The chemical problem at this site on acetolactate synthase from Paracoccaceae was to cover exposed nonpolar side chains while satisfying the charges and backbone groups scattered among them. Aromatic rings, prolines and a methionine lay beside acidic and basic residues, mostly on strands and loops, and burying one kind of group risked stripping water from the other.

The target sequence, which may represent one domain of the enzyme, was: MGAAVPVPSGQAVTLQDVIWNVPGPDGMTTRFRFVAPAIAAGVDFDTAEADMIHLCEAFAVPRLTEFGPQSEQVVISLSDRALPFGDSAPDAVQFFESYRIEDGKCLWEMF

The starting design, a minibinder of 94 residues, was: SRGALERAVRLFKAEKFDEVAKEIIKILEKLRLDVLLAEHKDSLQVMGQKFDRFYGKAVKSGDKARAEEVARGYRERMRRILRFYLREIEKALN

In silico complex, binder last:
Amino acid sequence: MGAAVPVPSGQAVTLQDVIWNVPGPDGMTTRFRFVAPAIAAGVDFDTAEADMIHLCEAFAVPRLTEFGPQSEQVVISLSDRALPFGDSAPDAVQFFESYRIEDGKCLWEMF
Amino acid sequence: SRGALERAVRLFKAEKFDEVAKEIIKILEKLRLDVLLAEHKDSLQVMGQKFDRFYGKAVKSGDKARAEEVARGYRERMRRILRFYLREIEKALN
């Protein structure tokens, strides 16, 4: 269990794991997966969205070269509890965002 | 598995993307390509959540032009995702 990672909302967020440098439809992708129990208790998506872009820019981007070439795409996920990668977990609350990385910035696209 | 890929490609050309997504899962499971399988399932979950969020907001606001834009973007993005996984399966079979 990792240390808490600060986010704008102040909710508790901890890193679960990182899925490094996997080829995807948008190029090389790294997934930073976080646990944020408060999303099950009513943290809304707009609040979580602000937290996720912060996690992308402040946490993920500085770490992108840690295990190989820098990925072109970052996925940030928040789940209410730790989940195996690829597990559907229909009872879990999860929020996801995907960002293209350009000049150290996380650029959001709807699709 | 070659026959399953050919079926999925026919469905893709017919733009039956929900069926293609399901066929890709079956093929990836059979080939034991666990990382690709997990990525495919994750991509489908992300796409579904985004569609529900943005399409739902547009419908609730009565903005039909926005709802159509969301649906079009969703379909274009799904096409790109599914093409990628079909190509990865083809590589694995060759």

All structures and binding effects described here were predicted by computation, and none was measured.

The starting binder met the target with its third and fourth helices. Along helix 3, Ala38 and Glu39 lay against target Phe85, Asp42 paired with target Arg31, and Gln45 and Val46 rested on target Phe96. Binder Gln49 and Lys50 hydrogen-bonded to the target backbone. Helix 4 extended from target Met110 and Phe111 to the target loop spanning Pro23 to Asp26. In each round, a substitution was made in the best design so far, called the incumbent, and the variant was compared with it.

The first round introduced R66D in helix 4, and the variant performed about as well as the starting design in silico. Arg66 had only grazed target Met110, and the aspartate made no persistent contact. Tolerance of a charge reversal suggested that this position lay outside the working interface. The starting design remained the incumbent.

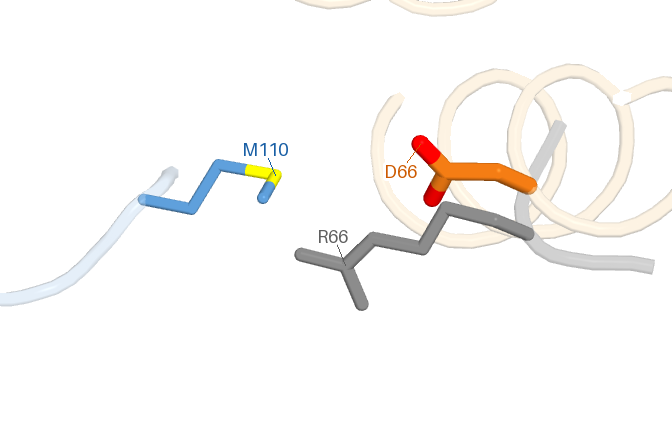
R66D is shown near target Met110, with the old side chain in gray, the new one in orange and the target in blue. Dashes in these pictures mark polar contacts in a single prediction; the discussion ignores those that don't recur across predictions.

Round 2 tested E39D in helix 3, which left predicted binding essentially unchanged. The glutamate had lain against target Val22 and Phe85, whereas the shorter aspartate formed a salt bridge with target Arg31, against which binder Asp42 now also packed. An ion pair apparently compensated for the lost nonpolar contact, and the substitution was not kept.

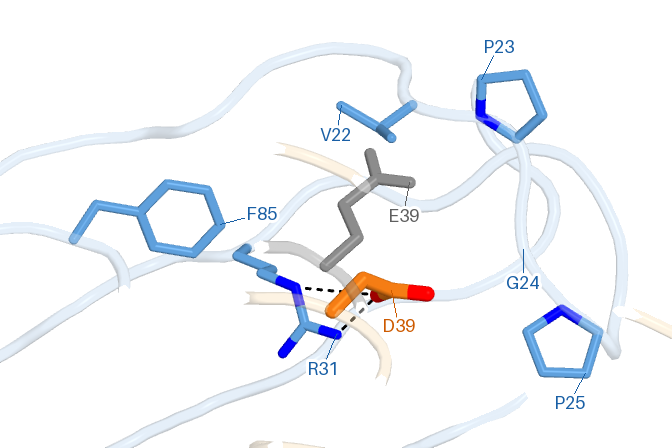
E39D is shown with target Val22 to Pro25, Arg31 and Phe85.

With F84I, in round 3, the design was expected to be a weaker binder. The Phe84 ring on helix 4 had covered target Pro23, Gly24 and Pro25. Prolines and glycine offer a surface well suited to a flat aromatic face, which a branched isoleucine may have been unable to match. The variant could not be placed with confidence, however, so this explanation rested on the original contacts alone. Phe84 was retained.

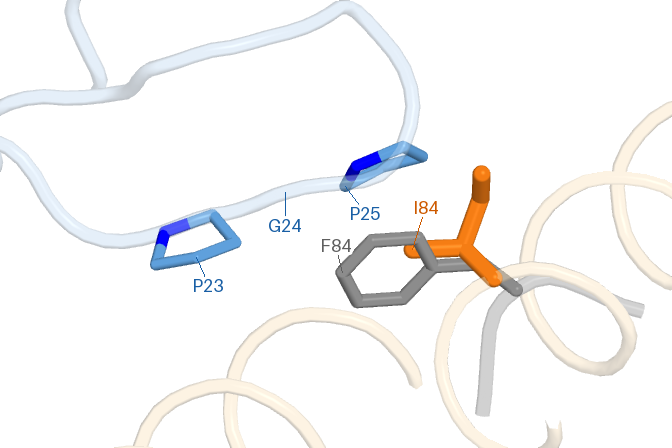
F84I is shown beside target Pro23, Gly24 and Pro25.

The A38N variant of round 4 was on a par with the incumbent in silico. Alanine at this helix 3 position had touched target Phe85, and asparagine reached target Gly86 as well. The extra contact may have been too slight to repay partial burial of a polar amide, and alanine stayed.

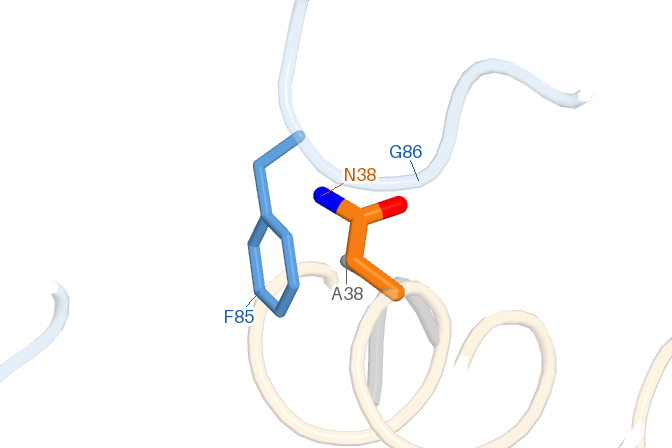
A38N is shown with target Phe85 and Gly86.

Round 5 brought Q45I, also in helix 3, with no appreciable change in expected binding. Gln45 had rested on target Phe96, but isoleucine found no stable partner, and binder Gln49 lost its contact with target Phe95. Neither contact seemed decisive, and placing a hydrophobic residue near a ring had not ensured that the two would meet. The incumbent stood.

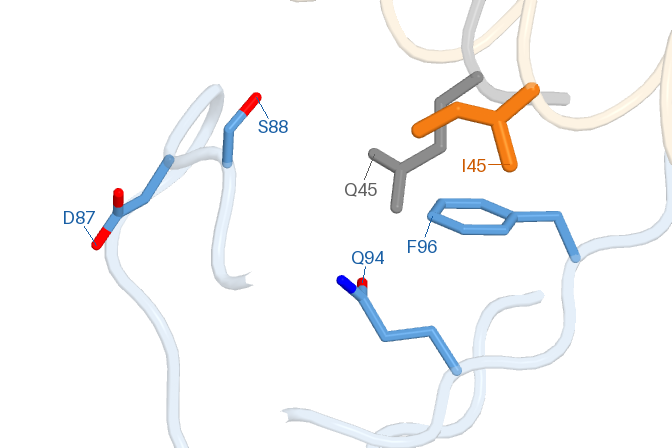
Q45I is shown with target Asp87, Ser88, Gln94 and Phe96.

In round 6, M47L roughly matched the incumbent in silico and was set aside. Leucine, like methionine, reached from helix 3 to target Phe111. Elsewhere, binder Arg53 gained a salt bridge with target Glu49, while binder Gln49 and Lys50 lost contact with target Phe95 and Phe111, respectively. The two nonaromatic side chains appeared to serve this position about equally.

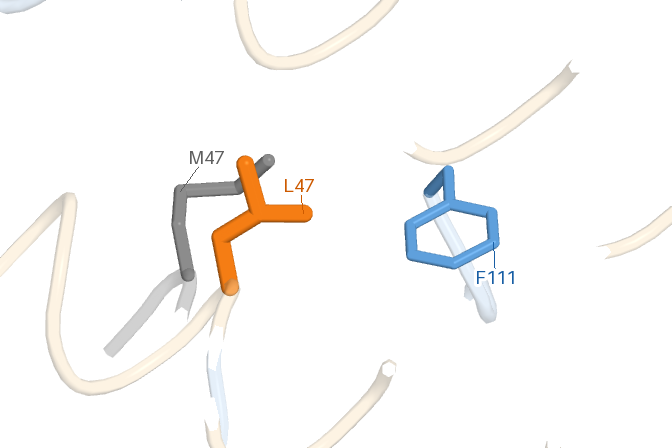
M47L is shown against target Phe111.

R66L followed in round 7 and was expected to bind about as strongly as the incumbent. Leucine did not turn the arginine's marginal approach to target Met110 into a lasting contact, although binder Asp42 gained packing against target Arg31. Basic, acidic and nonpolar residues had now behaved alike at position 66, and arginine was left in place.

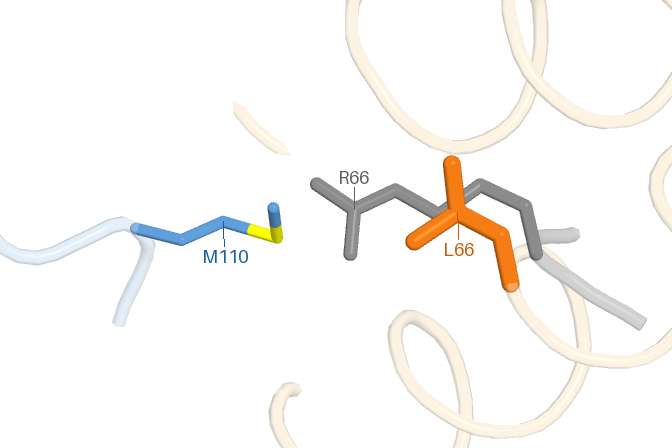
R66L is shown near target Met110.

Round 8 introduced M47Y, and the variant outperformed the incumbent in silico by a wide margin. Tyrosine lay against target Phe111, as methionine had. Binder Ser43 gained a hydrogen bond to target Arg31, while binder Lys50 lost its packing against target Phe111 and binder Ile81 parted from target Pro25. Since methionine, leucine and tyrosine all reached the same partner, the contacts alone did not explain the size of the gain. A broad, rigid ring with a polar tip plausibly fitted this space better than either alternative. The Tyr47 design became the incumbent.

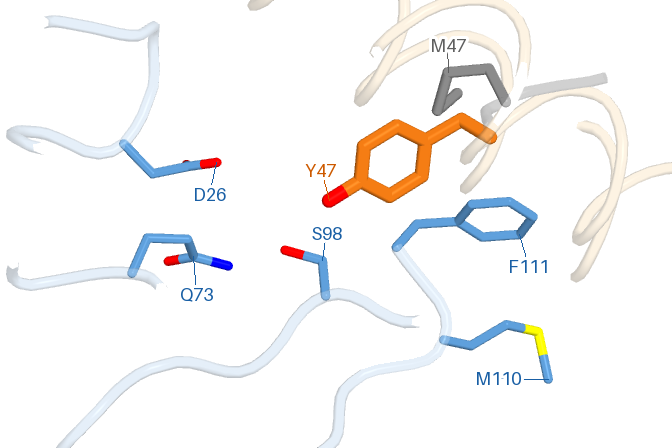
M47Y is shown with target Asp26, Gln73, Ser98, Met110 and Phe111.

F54L, made on that background in round 9, was expected to give a stronger binder. On helix 3, Phe54 had contacted target Trp108 and Met110, whereas leucine contacted target Met110 and Phe111. Binder Lys50 regained target Phe111, binder Arg53 formed a salt bridge with target Glu97, and binder Glu69 replaced Val70 against target Met110. The smaller side chain may have let its neighbors settle more favorably around this end of the target. Leu54 was carried forward with Tyr47.

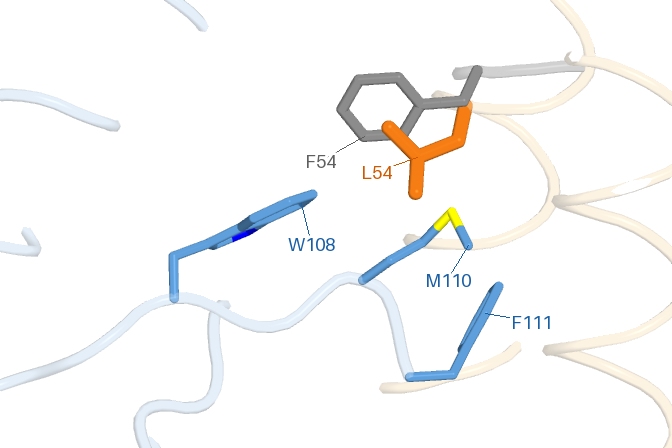
F54L is shown with target Trp108, Met110 and Phe111.

In round 10, R77K outperformed the incumbent in silico. Both residues at this helix 4 position formed a salt bridge with target Asp26 and lay against target Phe111. Nearby, binder Val70 and Ile81 recovered their contacts with target Met110 and Pro25, respectively. On helix 3, Lys41 lost a hydrogen bond to the backbone of target Gly86, and target Arg31 lost its packing with binder Asp42 and its hydrogen bond with binder Ser43. The slimmer lysine perhaps seated helix 4 better while preserving the charge pair. It joined Tyr47 and Leu54 in the incumbent.

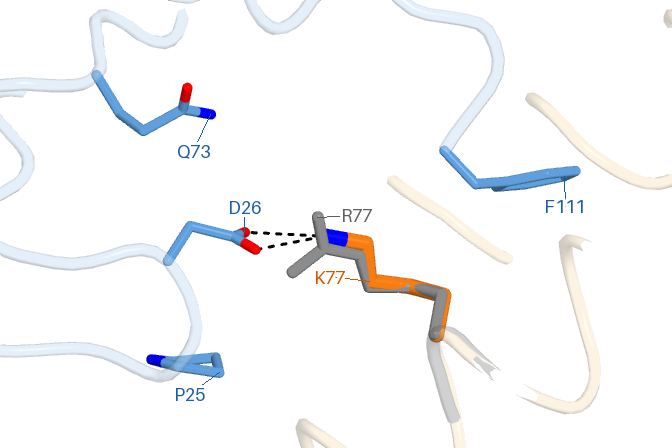
R77K is shown with target Pro25, Asp26, Gln73 and Phe111.

Round 11 examined V35F, which made no clear difference to predicted binding. Valine at this helix 3 position had no consistent target partner, while phenylalanine reached target Ile19, Val22 and Phe85. The contacts did not explain why this added nonpolar coverage brought no benefit, and the substitution was not adopted.

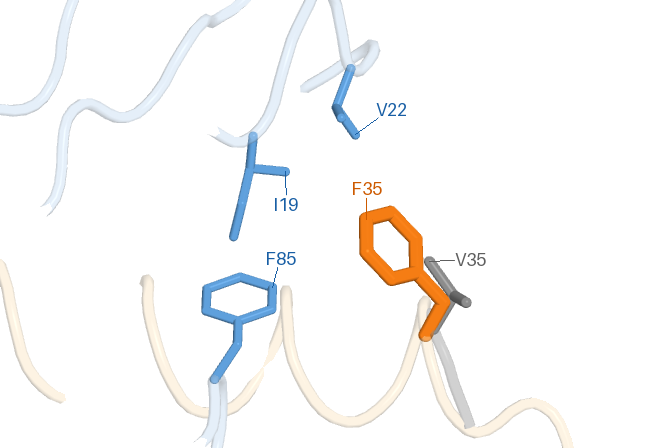
V35F is shown with target Ile19, Val22 and Phe85.

The S43D variant of round 12 was level with the incumbent in silico. Ser43 on helix 3 by now only brushed target Arg31, and aspartate made a salt bridge with it. Binder Gln45 also gained a hydrogen bond to target Gln94, but binder Tyr47 lost contact with target Phe111. The polar gains may have been offset by that loss or by the cost of desolvating a carboxylate. Serine was kept.

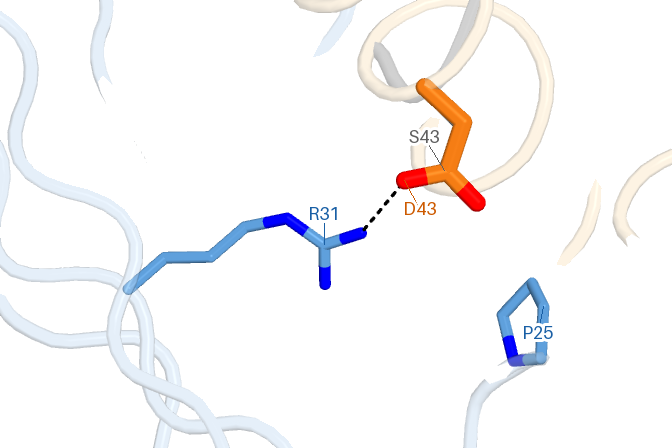
S43D is shown with target Pro25 and Arg31.

K41Q, in round 13, was expected to be neither a stronger nor a weaker binder. Glutamine settled against target Gly86, which the lysine had scarcely reached from helix 3. As with Asn38, closer contact with this glycine seemed to be worth little, and the incumbent was unchanged.

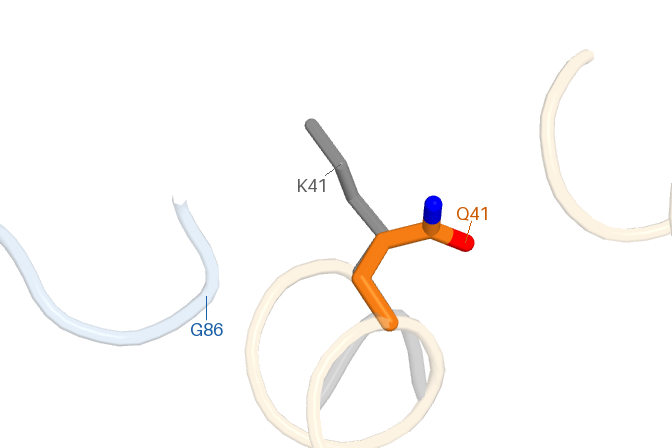
K41Q is shown beside target Gly86.

Round 14 tested E69N in helix 4, and performance in silico stayed about the same. Glutamate had leaned on target Met110, but the shorter asparagine hardly met it, and binder Val70 lost its contact there too. Coverage of this methionine from helix 4 thus appeared dispensable. The substitution was not carried forward.

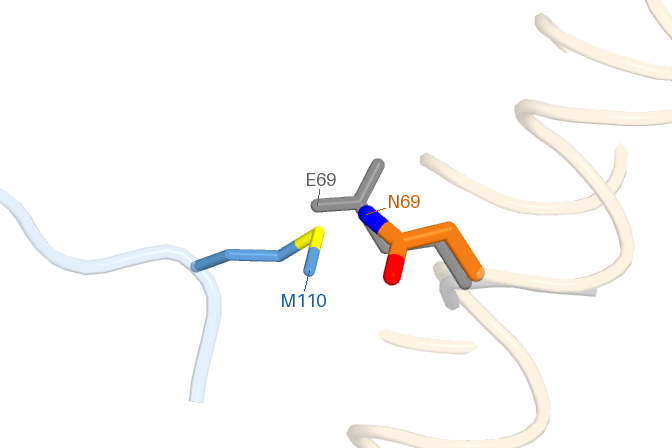
E69N is shown beside target Met110.

In round 15, R53F underperformed the incumbent in silico and was rejected. Arg53 on helix 3 had both packed against target Phe45 and formed a salt bridge with target Glu97. Phenylalanine preserved only the packing. Arginine offers a hydrocarbon stem together with a charged tip, and the result suggested that the charge mattered here.

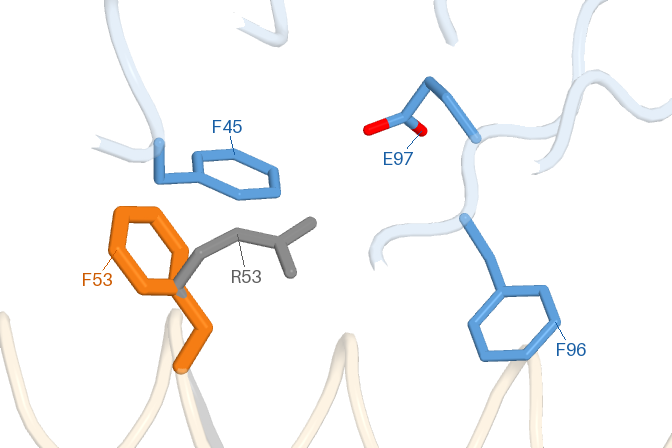
R53F is shown with target Phe45, Phe96 and Glu97.

The V46Y variant of round 16 was expected to be a much weaker binder. Valine, in the middle of helix 3, had contacted target Phe96. Tyrosine spread across target Phe96, Glu97 and Ser98, hydrogen-bonding to Glu97 and to the Ser98 backbone. Meanwhile, binder Tyr47 lost the hydrogen bond that it made to target Ser98 in the incumbent, and binder Gln49 lost both its packing and its backbone hydrogen bond with target Phe96. The bulky ring probably made its contacts by displacing more valuable ones. Valine stayed.

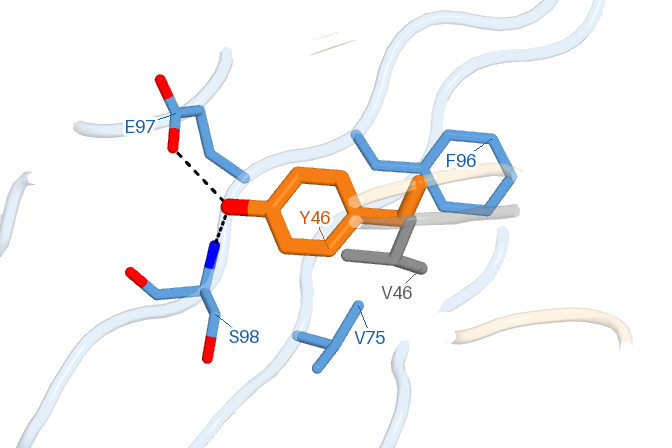
V46Y is shown with target Val75, Phe96, Glu97 and Ser98.

Round 17 introduced R53E, which underperformed heavily in silico. Glutamate still touched target Phe45, but the salt bridge with target Glu97 was gone. Binder Tyr47 and Gln49 lost their hydrogen bonds to target Ser98 and the Phe96 backbone, respectively, and binder Lys50 left target Trp108. New contacts from binder Val46, Lys50 and Lys57 to target Val75, Ser98 and Asp46, respectively, did not compensate. Repulsion from target Glu97 would explain why an acid fared worse than neutral phenylalanine, which merely removed the attraction. Arg53 was retained.

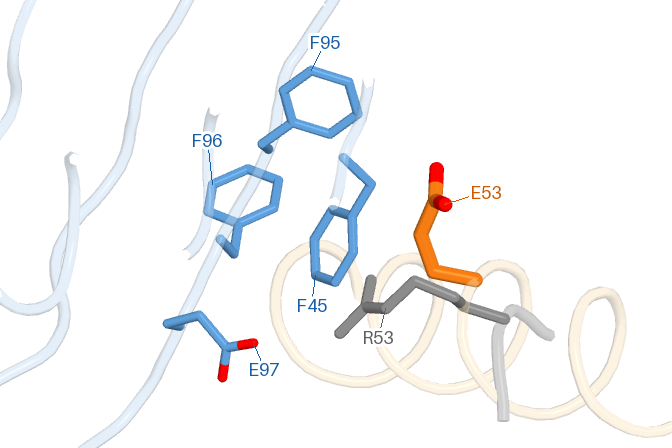
R53E is shown with target Phe45, Phe95, Phe96 and Glu97.

With R80T, in round 18, expected binding remained comparable to that of the incumbent. Arg80 on helix 4 had paired with target Asp26 and hydrogen-bonded to the backbone of target Pro25. Threonine instead packed against that proline, as did binder Tyr85. This nonpolar contact may have balanced the loss, particularly since binder Lys77 also served the aspartate. The substitution was not kept.

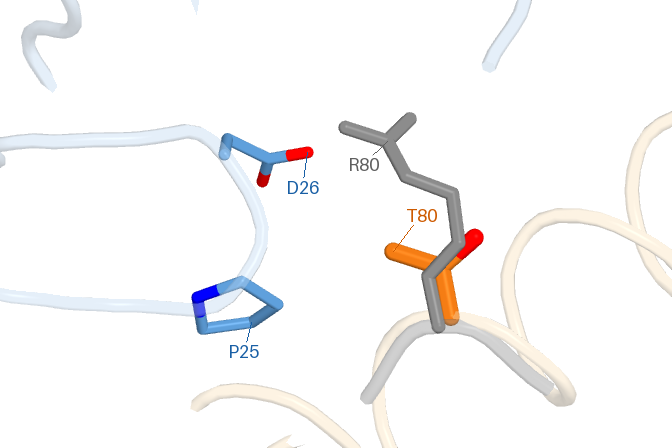
R80T is shown with target Pro25 and Asp26.

The best design of the series combined M47Y, F54L and R77K. Its interface was modelled with confidence, and it was expected to be a much stronger binder than the starting design.

Its sequence was: SRGALERAVRLFKAEKFDEVAKEIIKILEKLRLDVLLAEHKDSLQVYGQKFDRLYGKAVKSGDKARAEEVARGYREKMRRILRFYLREIEKALN

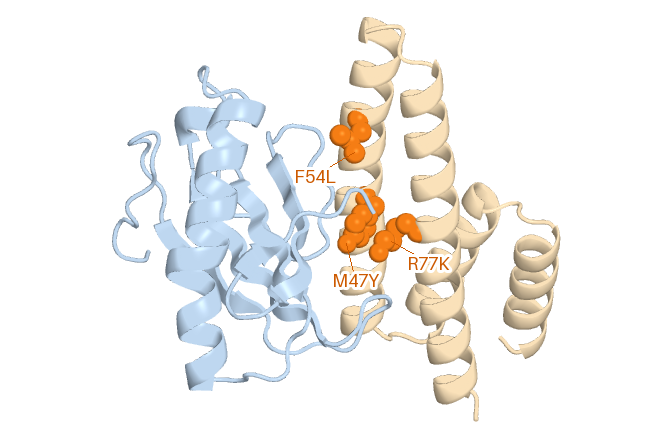
The whole final complex is shown with the target in pale blue, the binder in pale orange and the side chains changed by M47Y, F54L and R77K as orange spheres.

Taken together, the predictions favored a binder anchored by the middle of helix 3. They preferred compact valine at position 46 against target Phe96, tyrosine at 47 to contact target Phe111 and hydrogen-bond to target Ser98, and a positive residue at 53 to span target Phe45 and Glu97. Leucine was preferred to phenylalanine at 54, perhaps indirectly, since it was not among the final design's steady contacts. Binder Gln49 and Lys50 supplied hydrogen bonds to the target backbone, although neither was varied. On helix 4, the predictions favored lysine over arginine at 77, beside target Asp26, and an aromatic face at 84 over the target's proline-rich loop.

The changes to avoid were a bulky ring at binder position 46, removal or especially reversal of the charge at 53, and exchange of the ring at 84 for a branched side chain. The substitutions tried at 35, 38, 39, 41, 43, 45, 66, 69 and 80 mattered little, even when they added contacts. Both of the largest predicted losses broke the hydrogen bonds from binder Tyr47 and Gln49 to the target strand bearing Phe96 and Ser98, so the predictions favored preserving that central arrangement over adding contacts around it.